Designing a minibinder against glutamyl-tRNA amidotransferase

The binder covers a largely helical surface of bacterial glutamyl-tRNA amidotransferase, where arginines and glutamates lie among a few nonpolar side chains. The target shown may be one domain of the enzyme. All structures and binding effects here are computed, and only experiments could confirm them.

Target sequence: MSLRERIEHDFHEARKTRQPEELSALRMLKSSLQNAAIEKRGALTDNEALKVVRTEIKRRKESARTYRSAGRAELAEHEEFEQSVYERYLPVAMEVDVLRALVRRVIEDTQAQGAGDTGRVMGSVMQEVAGRVEGNAVKEIVQRELAQRPAAKN

Starting binder, 80 residues: SWREFRAALEELRRQGPPFPPPPGASPPQPMEPDDLEILAEFIEGAEGDPEALYSAARILLRSDVPAQERLLDRLEAEQR

Backbone model:
């Protein structure tokens, strides 16, 4: 089942079970997907739909932070509720310690020696994480591990 | 629960949004007739439940003005 189909299914379920808060959140997500498809002038792939979901999550976090800093906790909580609904569509997260261990193993397996090897290490790590981690987060750990490694072979 | 809902709605209106709106805030949305009816039924069933009534008021305030007017007219007609 595609990501769009999962969202559509959950929207219909929220309507059938008469859940106005989830229905409202999913209506807005569907609207964002429709707008993205219009801008593309075509149907979205699952990866493109996931990018829309991630963008909406980021926007909800930013709105919640702004409302909280303005003392509007009730509005912040509503944004956080929508964030939690949308987070259900993200791939399962990988623990940071598991990711770090994977990166170290790839560095050893590829015999990477420094920042010049970042792209090669990234390619292998991204294949193994299979979308469970955002590329920026992986890159940050890869760069840090390569910068911290001793030059020694053992 | 019309009276309770109006009280929740007026309280949220009095508090107002932060000024200016935060970046990435959703614009006011139209509401389809089926979804409006679901919200109306939720409000009617929420007597004595202020958290549910505040939640419904937040959903309504994020809708466009025509949707807000249609919901209030629907609820007011029920009082007859």

In the starting model, the binder's second helix lies against target R15, R18 and P20, and its third helix against target P20, E21, S24, M28 and H78. A proline-rich binder loop runs past target S63 and Y67. Every change is made in the binder, and each mutant is built from and compared with the best design so far, initially the starting sequence.

1. Does the mutant with F42->W and I59->H retain, exceed or fall short of the starting design's predicted binding? Result: It falls far short. Binder F42, in the second helix, and I59, in the third, both rest on target P20, and I59 also touches target E21 and S24. The mutant has no reliable placement on the target. A larger ring and a polar histidine may fit poorly around the proline, but their effects cannot be separated.

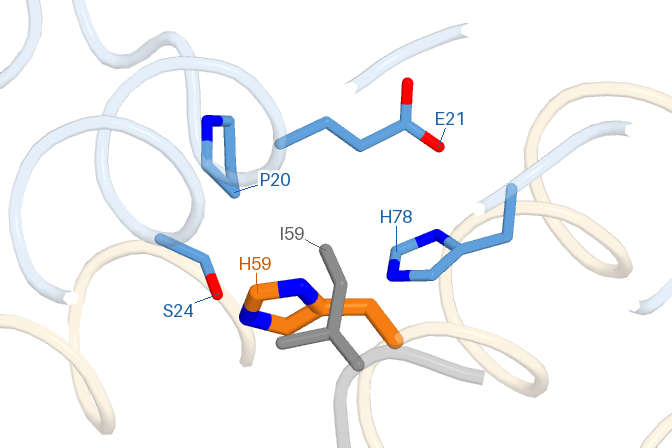
The I59->H change, with the old side chain in gray, the new one in orange, and target P20, E21, S24 and H78 in blue. Each close-up shows one of several predicted models, with close polar atoms joined by dashes; the discussion ignores those that don't recur across predictions.

2. Is I38->Y positive, negative or null for predicted affinity? Result: Negative, most likely. From the second helix, binder I38 nestles against target R15, R18 and P20. With tyrosine there, the binding arrangement becomes uncertain. Arginine has a hydrocarbon stem that can shelter a compact nonpolar group, and a long aromatic side chain may be too large for that space.

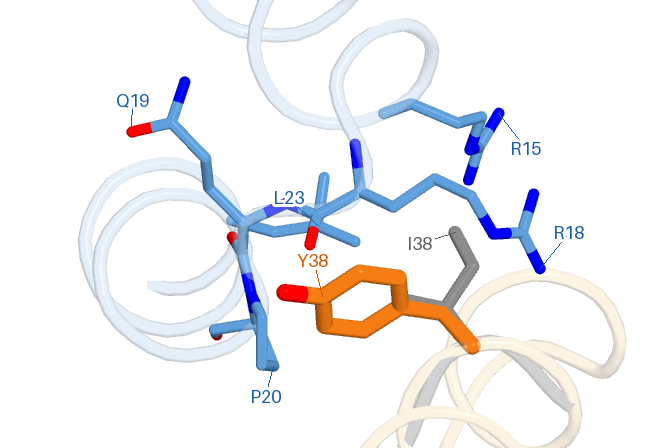
The I38->Y mutant laid onto the earlier design's pose, with target R15, R18, Q19, P20 and L23.

3. Good or bad for predicted binding: F42->T? Result: Bad. The contact between binder F42 and target P20 gives way to a complex that cannot be modelled with confidence. Aromatic rings stack well against proline, and the small, polar threonine probably cannot cover the same surface.

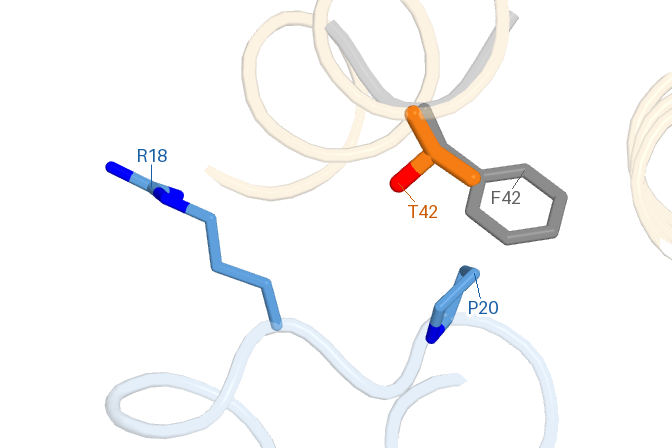
The F42->T change beside target R18 and P20.

4. What would you expect from I38->L together with R62->E? Result: Expect weaker binding, likely. Binder R62, in the third helix, lies against target M28, hydrogen bonds to H78 and forms a salt bridge with E82. Glutamate reverses its charge, while leucine alters the shape that binder position 38 presents to target R15, R18 and P20. No dependable bound arrangement emerges, and this mutant cannot show which change is responsible.

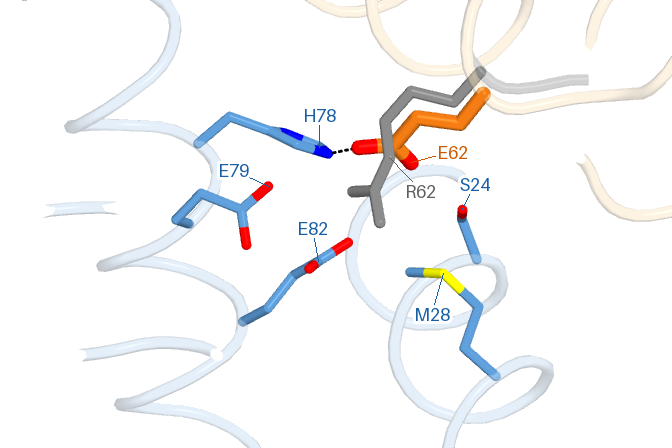
The R62->E change among target S24, M28, H78, E79 and E82.

5. Verdict on Q15->N with P22->S? Result: Neutral, by prediction. In the first helix, binder Q15 only grazes target R72 and E74, whereas N15 makes a backbone hydrogen bond to R72. In the loop, binder P22 lies against target S63 and Y67, and serine trades this for a hydrogen bond to S63. The binder shifts, adding links to target R59, S31 and E82, yet the new contacts bring no net advantage. Neither change is kept.

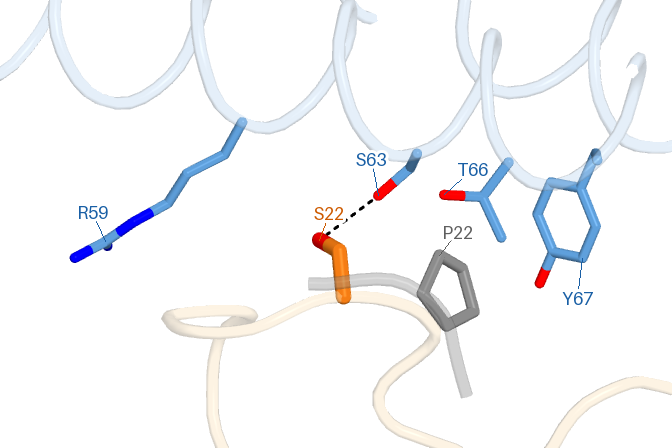
The P22->S change near target R59, S63, T66 and Y67.

6. Does the mutant with A25->G and E32->H retain, exceed or fall short of the predicted binding of the best design so far? Result: It roughly retains it. Binder loop position 25 has no lasting contact with the target as alanine or glycine. Binder E32, also in a loop, forms a salt bridge with target R15, while histidine only brushes R15 and R27. That bridge seems dispensable, perhaps because binder D35 also pairs with R15. The starting design stays.

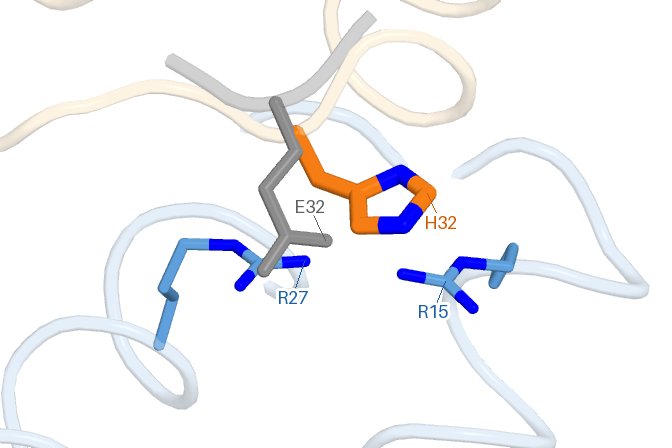
The E32->H change beside target R15 and R27.

7. Is F42->I positive, negative or null for predicted affinity? Result: Strongly negative, most likely. Isoleucine keeps binder position 42 nonpolar but removes the ring that rests on target P20, and the binder finds no convincing position. Taken with the threonine mutant, this suggests that the site needs phenylalanine's reach and flat face. Both replacements also branch close to the backbone, which may suit the helix less well.

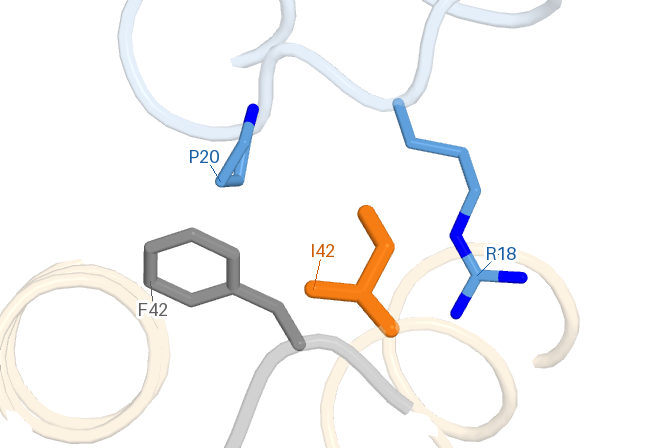
The F42->I change beside target R18 and P20.

8. Good or bad for predicted binding: S55->R? Result: Good. Binder S55, in the third helix, touches target E21 and hydrogen bonds to it. Arginine stays against E21 and forms a salt bridge, so the added charge attraction is the likely benefit. Elsewhere, binder Q15 settles against target R72, and binder D35 loses its bridge to target R15. This mutant becomes the best design so far.

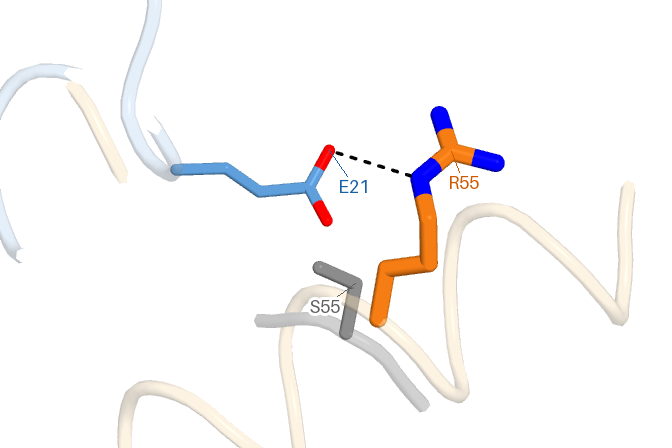
The S55->R change beside target E21.

9. What would you expect from R55->E together with R62->L? Result: Expect much weaker binding, likely. Binder position 55 now brings a negative charge toward target E21, its former salt-bridge partner. Leucine at binder position 62 cannot supply arginine's hydrogen bond to target H78 or its current bridges to E79 and E82. The modelled complex is unreliable. Repulsion from E21 is a plausible cause, though the paired changes leave that unproven.

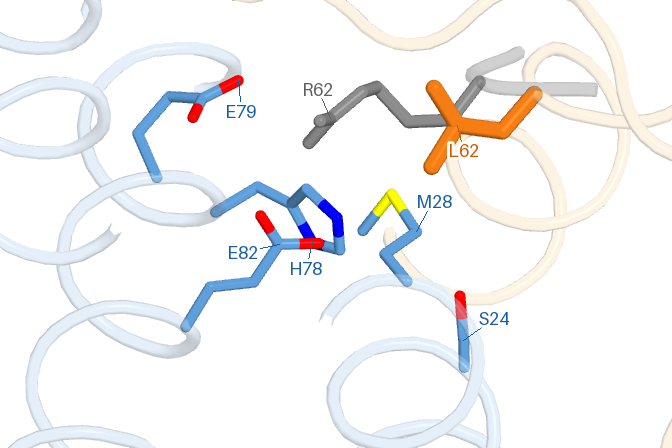
The R62->L change among target S24, M28, H78, E79 and E82.

10. Verdict on I38->R? Result: Predicted to be highly detrimental. The change puts a long, positively charged side chain where binder I38 fits against target R15, R18 and P20, and no credible docking remains. The two target arginines probably repel it. As with tyrosine, the loss of a compact nonpolar shape may also matter.

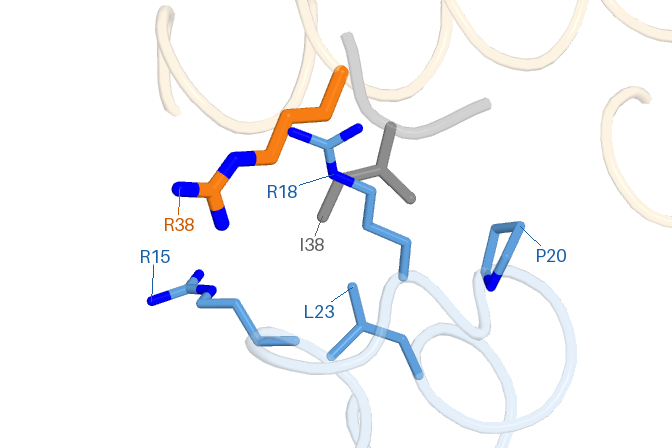
The I38->R change among target R15, R18, P20 and L23.

11. Does the mutant with L12->V and R62->F retain, exceed or fall short of the predicted binding of the best design so far? Result: It roughly retains it. Binder L12, in the first helix, leans on target E74, which the shorter valine scarcely reaches. Binder F62 gives up arginine's polar bonds and its contact with target M28, and lies against target L75 and H78. Binder Q15 also stops resting on target R72. Nonpolar contact, and the removal of a positive charge near target R60, may offset these losses. Neither change is kept.

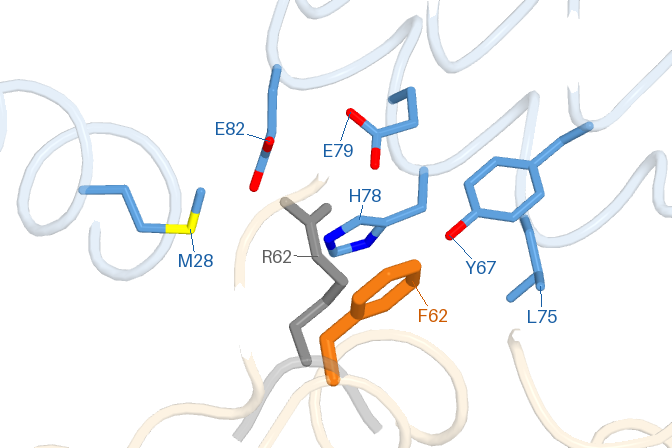
The R62->F change among target M28, Y67, L75, H78, E79 and E82.

12. Is P23->L combined with R62->E positive, negative or null for predicted affinity? Result: Positive, most likely. In the binder loop, P23 makes a backbone hydrogen bond to target S63. Leucine keeps it, adds one to target R60, and lays its side chain against target R59 and E62. Binder P18 now meets target L75, and binder P20 meets target T66 and Y67, while binder Q15 and G16 release target R72. Binder E62 touches target M28 and hydrogen bonds to S24 and H78, but sits near the like charge of E82. Because R62->E also appears in a mutant predicted to be weaker, the loop may be the source of the gain, although neither change is tested alone. Both are carried forward.

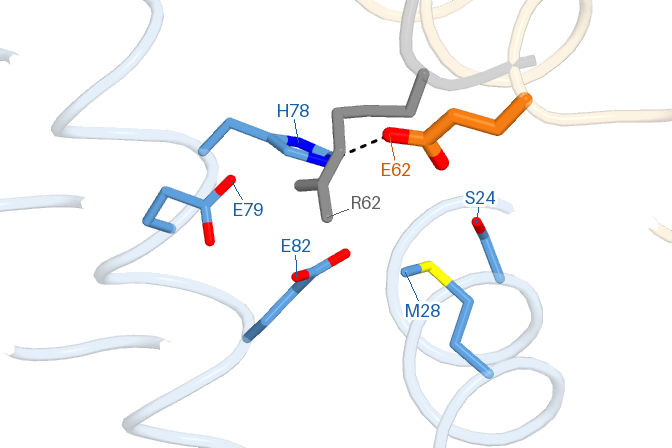
The R62->E change with target S24, M28, H78, E79 and E82.

13. Good or bad for predicted binding: L53->H with Y54->R? Result: Good. Neither original residue, both in the binder's third helix, has a lasting target contact, and H53 has none either. Binder R54, however, lies against target E74 and forms a salt bridge with it, as binder R58 now does too. Binder Q29 gains contact with target R27 and M28, while binder E62 loses its bond to target S24. The charge pairing at E74 is the likeliest explanation, though an indirect effect of histidine is possible. Both changes join the best design so far.

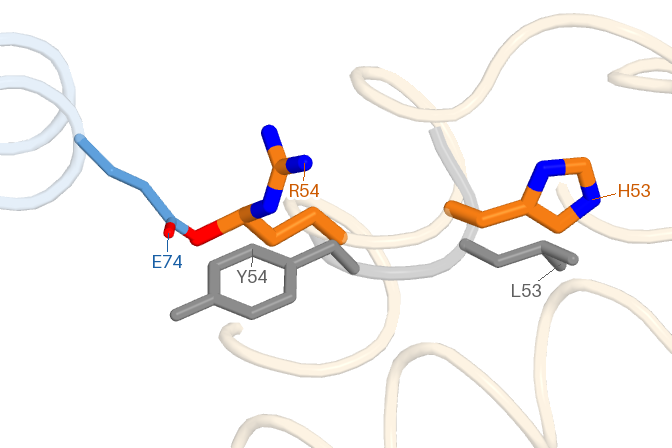
The Y54->R and L53->H changes, with target E74.

14. What would you expect from P22->N together with I59->N? Result: Expect much weaker binding, likely. Binder position 22 touches the target only lightly before and after. Binder N59 replaces isoleucine's close fit against target P20, E21 and S24 with hydrogen bonds to S24 and the P20 backbone. Binder P18 and P20 lose their hold on target L75, T66 and Y67, despite small gains elsewhere at target S31 and H78. The new hydrogen bonds may be poor compensation for nonpolar contact, or removing a proline may loosen the loop.

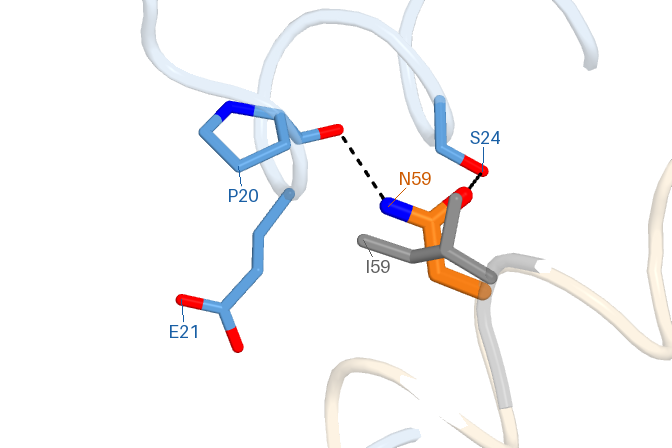
The I59->N change beside target P20, E21 and S24.

15. Verdict on L23->Q? Result: Predicted to be highly detrimental. Binder Q23 only skims target E62, losing leucine's contact with target R59 and the backbone bonds to R60 and S63. The loop's contacts with target L75, T66 and Y67 also go, and new ones at S63, R15 and R27 do not make up for them. This single change suggests that leucine anchors the loop by covering the hydrocarbon stems of the target's charged residues.

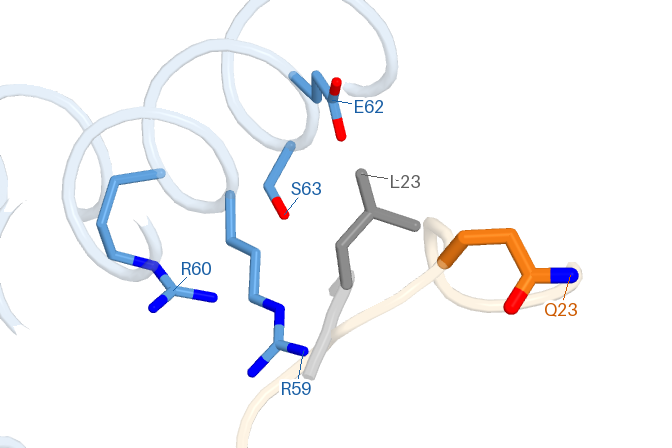
The L23->Q change near target R59, R60, E62 and S63.

16. Does the mutant with L23->D and D35->G retain, exceed or fall short of the predicted binding of the best design so far? Result: It falls far short. Aspartate puts a short, negative side chain in place of the binder leucine that lies against target E62 and R59. Binder D35, in the second helix, bridges to target R15 and R27 and touches target L23. Glycine can do none of this and may weaken the helix. The binder's placement becomes doubtful, and either change could account for it.

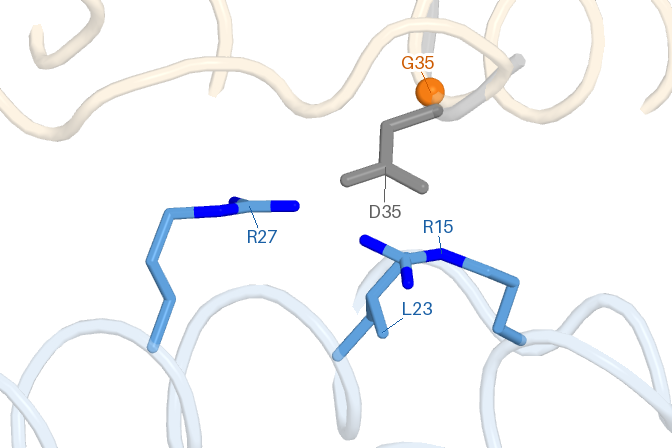
The D35->G mutant laid onto the earlier design's pose, with target R15, L23 and R27.

17. Is Q15->M positive, negative or null for predicted affinity? Result: Negative, most likely. Binder Q15 makes only glancing contact with target E74, and methionine does little more with R72 and E74. The clearer difference is that binder R54 and R58 both lose their salt bridges to E74. Methionine may disturb that polar cluster, but its own faint contacts do not explain how.

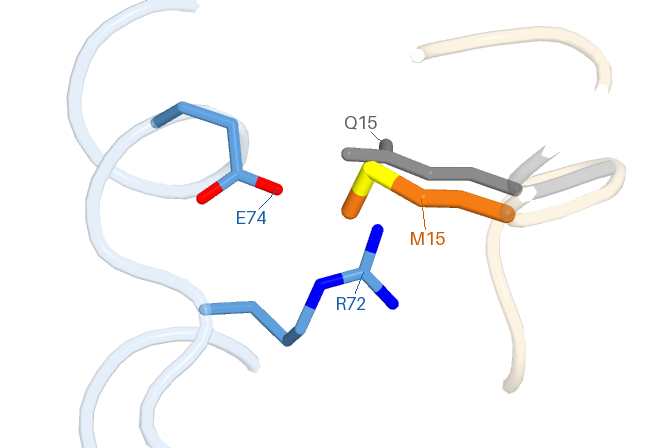
The Q15->M change near target R72 and E74.

The best design overall is mutant 13, which carries P23->L, L53->H, Y54->R, S55->R and R62->E. Its interface is modelled with confidence, and it is predicted to bind far better than the starting design.

Final binder: SWREFRAALEELRRQGPPFPPPLGASPPQPMEPDDLEILAEFIEGAEGDPEAHRRAARILLESDVPAQERLLDRLEAEQR

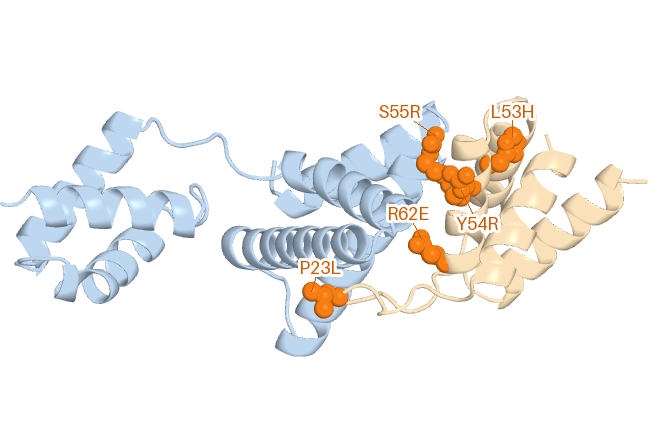
The whole final complex, with the target in pale blue, the binder in pale orange, and side chains that differ from the start as orange spheres.

The predictions favor a close nonpolar fit around target P20, supplied by phenylalanine at binder position 42 and isoleucine at 38 and 59. The evidence is firmest at 38 and 42, where single changes are tested. They also favor leucine at binder position 23, holding the loop against target R59 and E62.

Around these anchors, the predictions favor complementary charges: binder arginines at 55 for target E21 and at 54 and 58 for target E74. Binder D35 and E41 face target R15, R27 and R18, though neither is tested alone. Binder position 62 appears more tolerant, and the salt bridge from position 32 seems optional.

The predictions argue against bulky or positive side chains at binder position 38, small branched ones at 42, polar ones at 23 and methionine at 15. With less certainty, they also discourage polar residues at 59 and a negative charge at 55.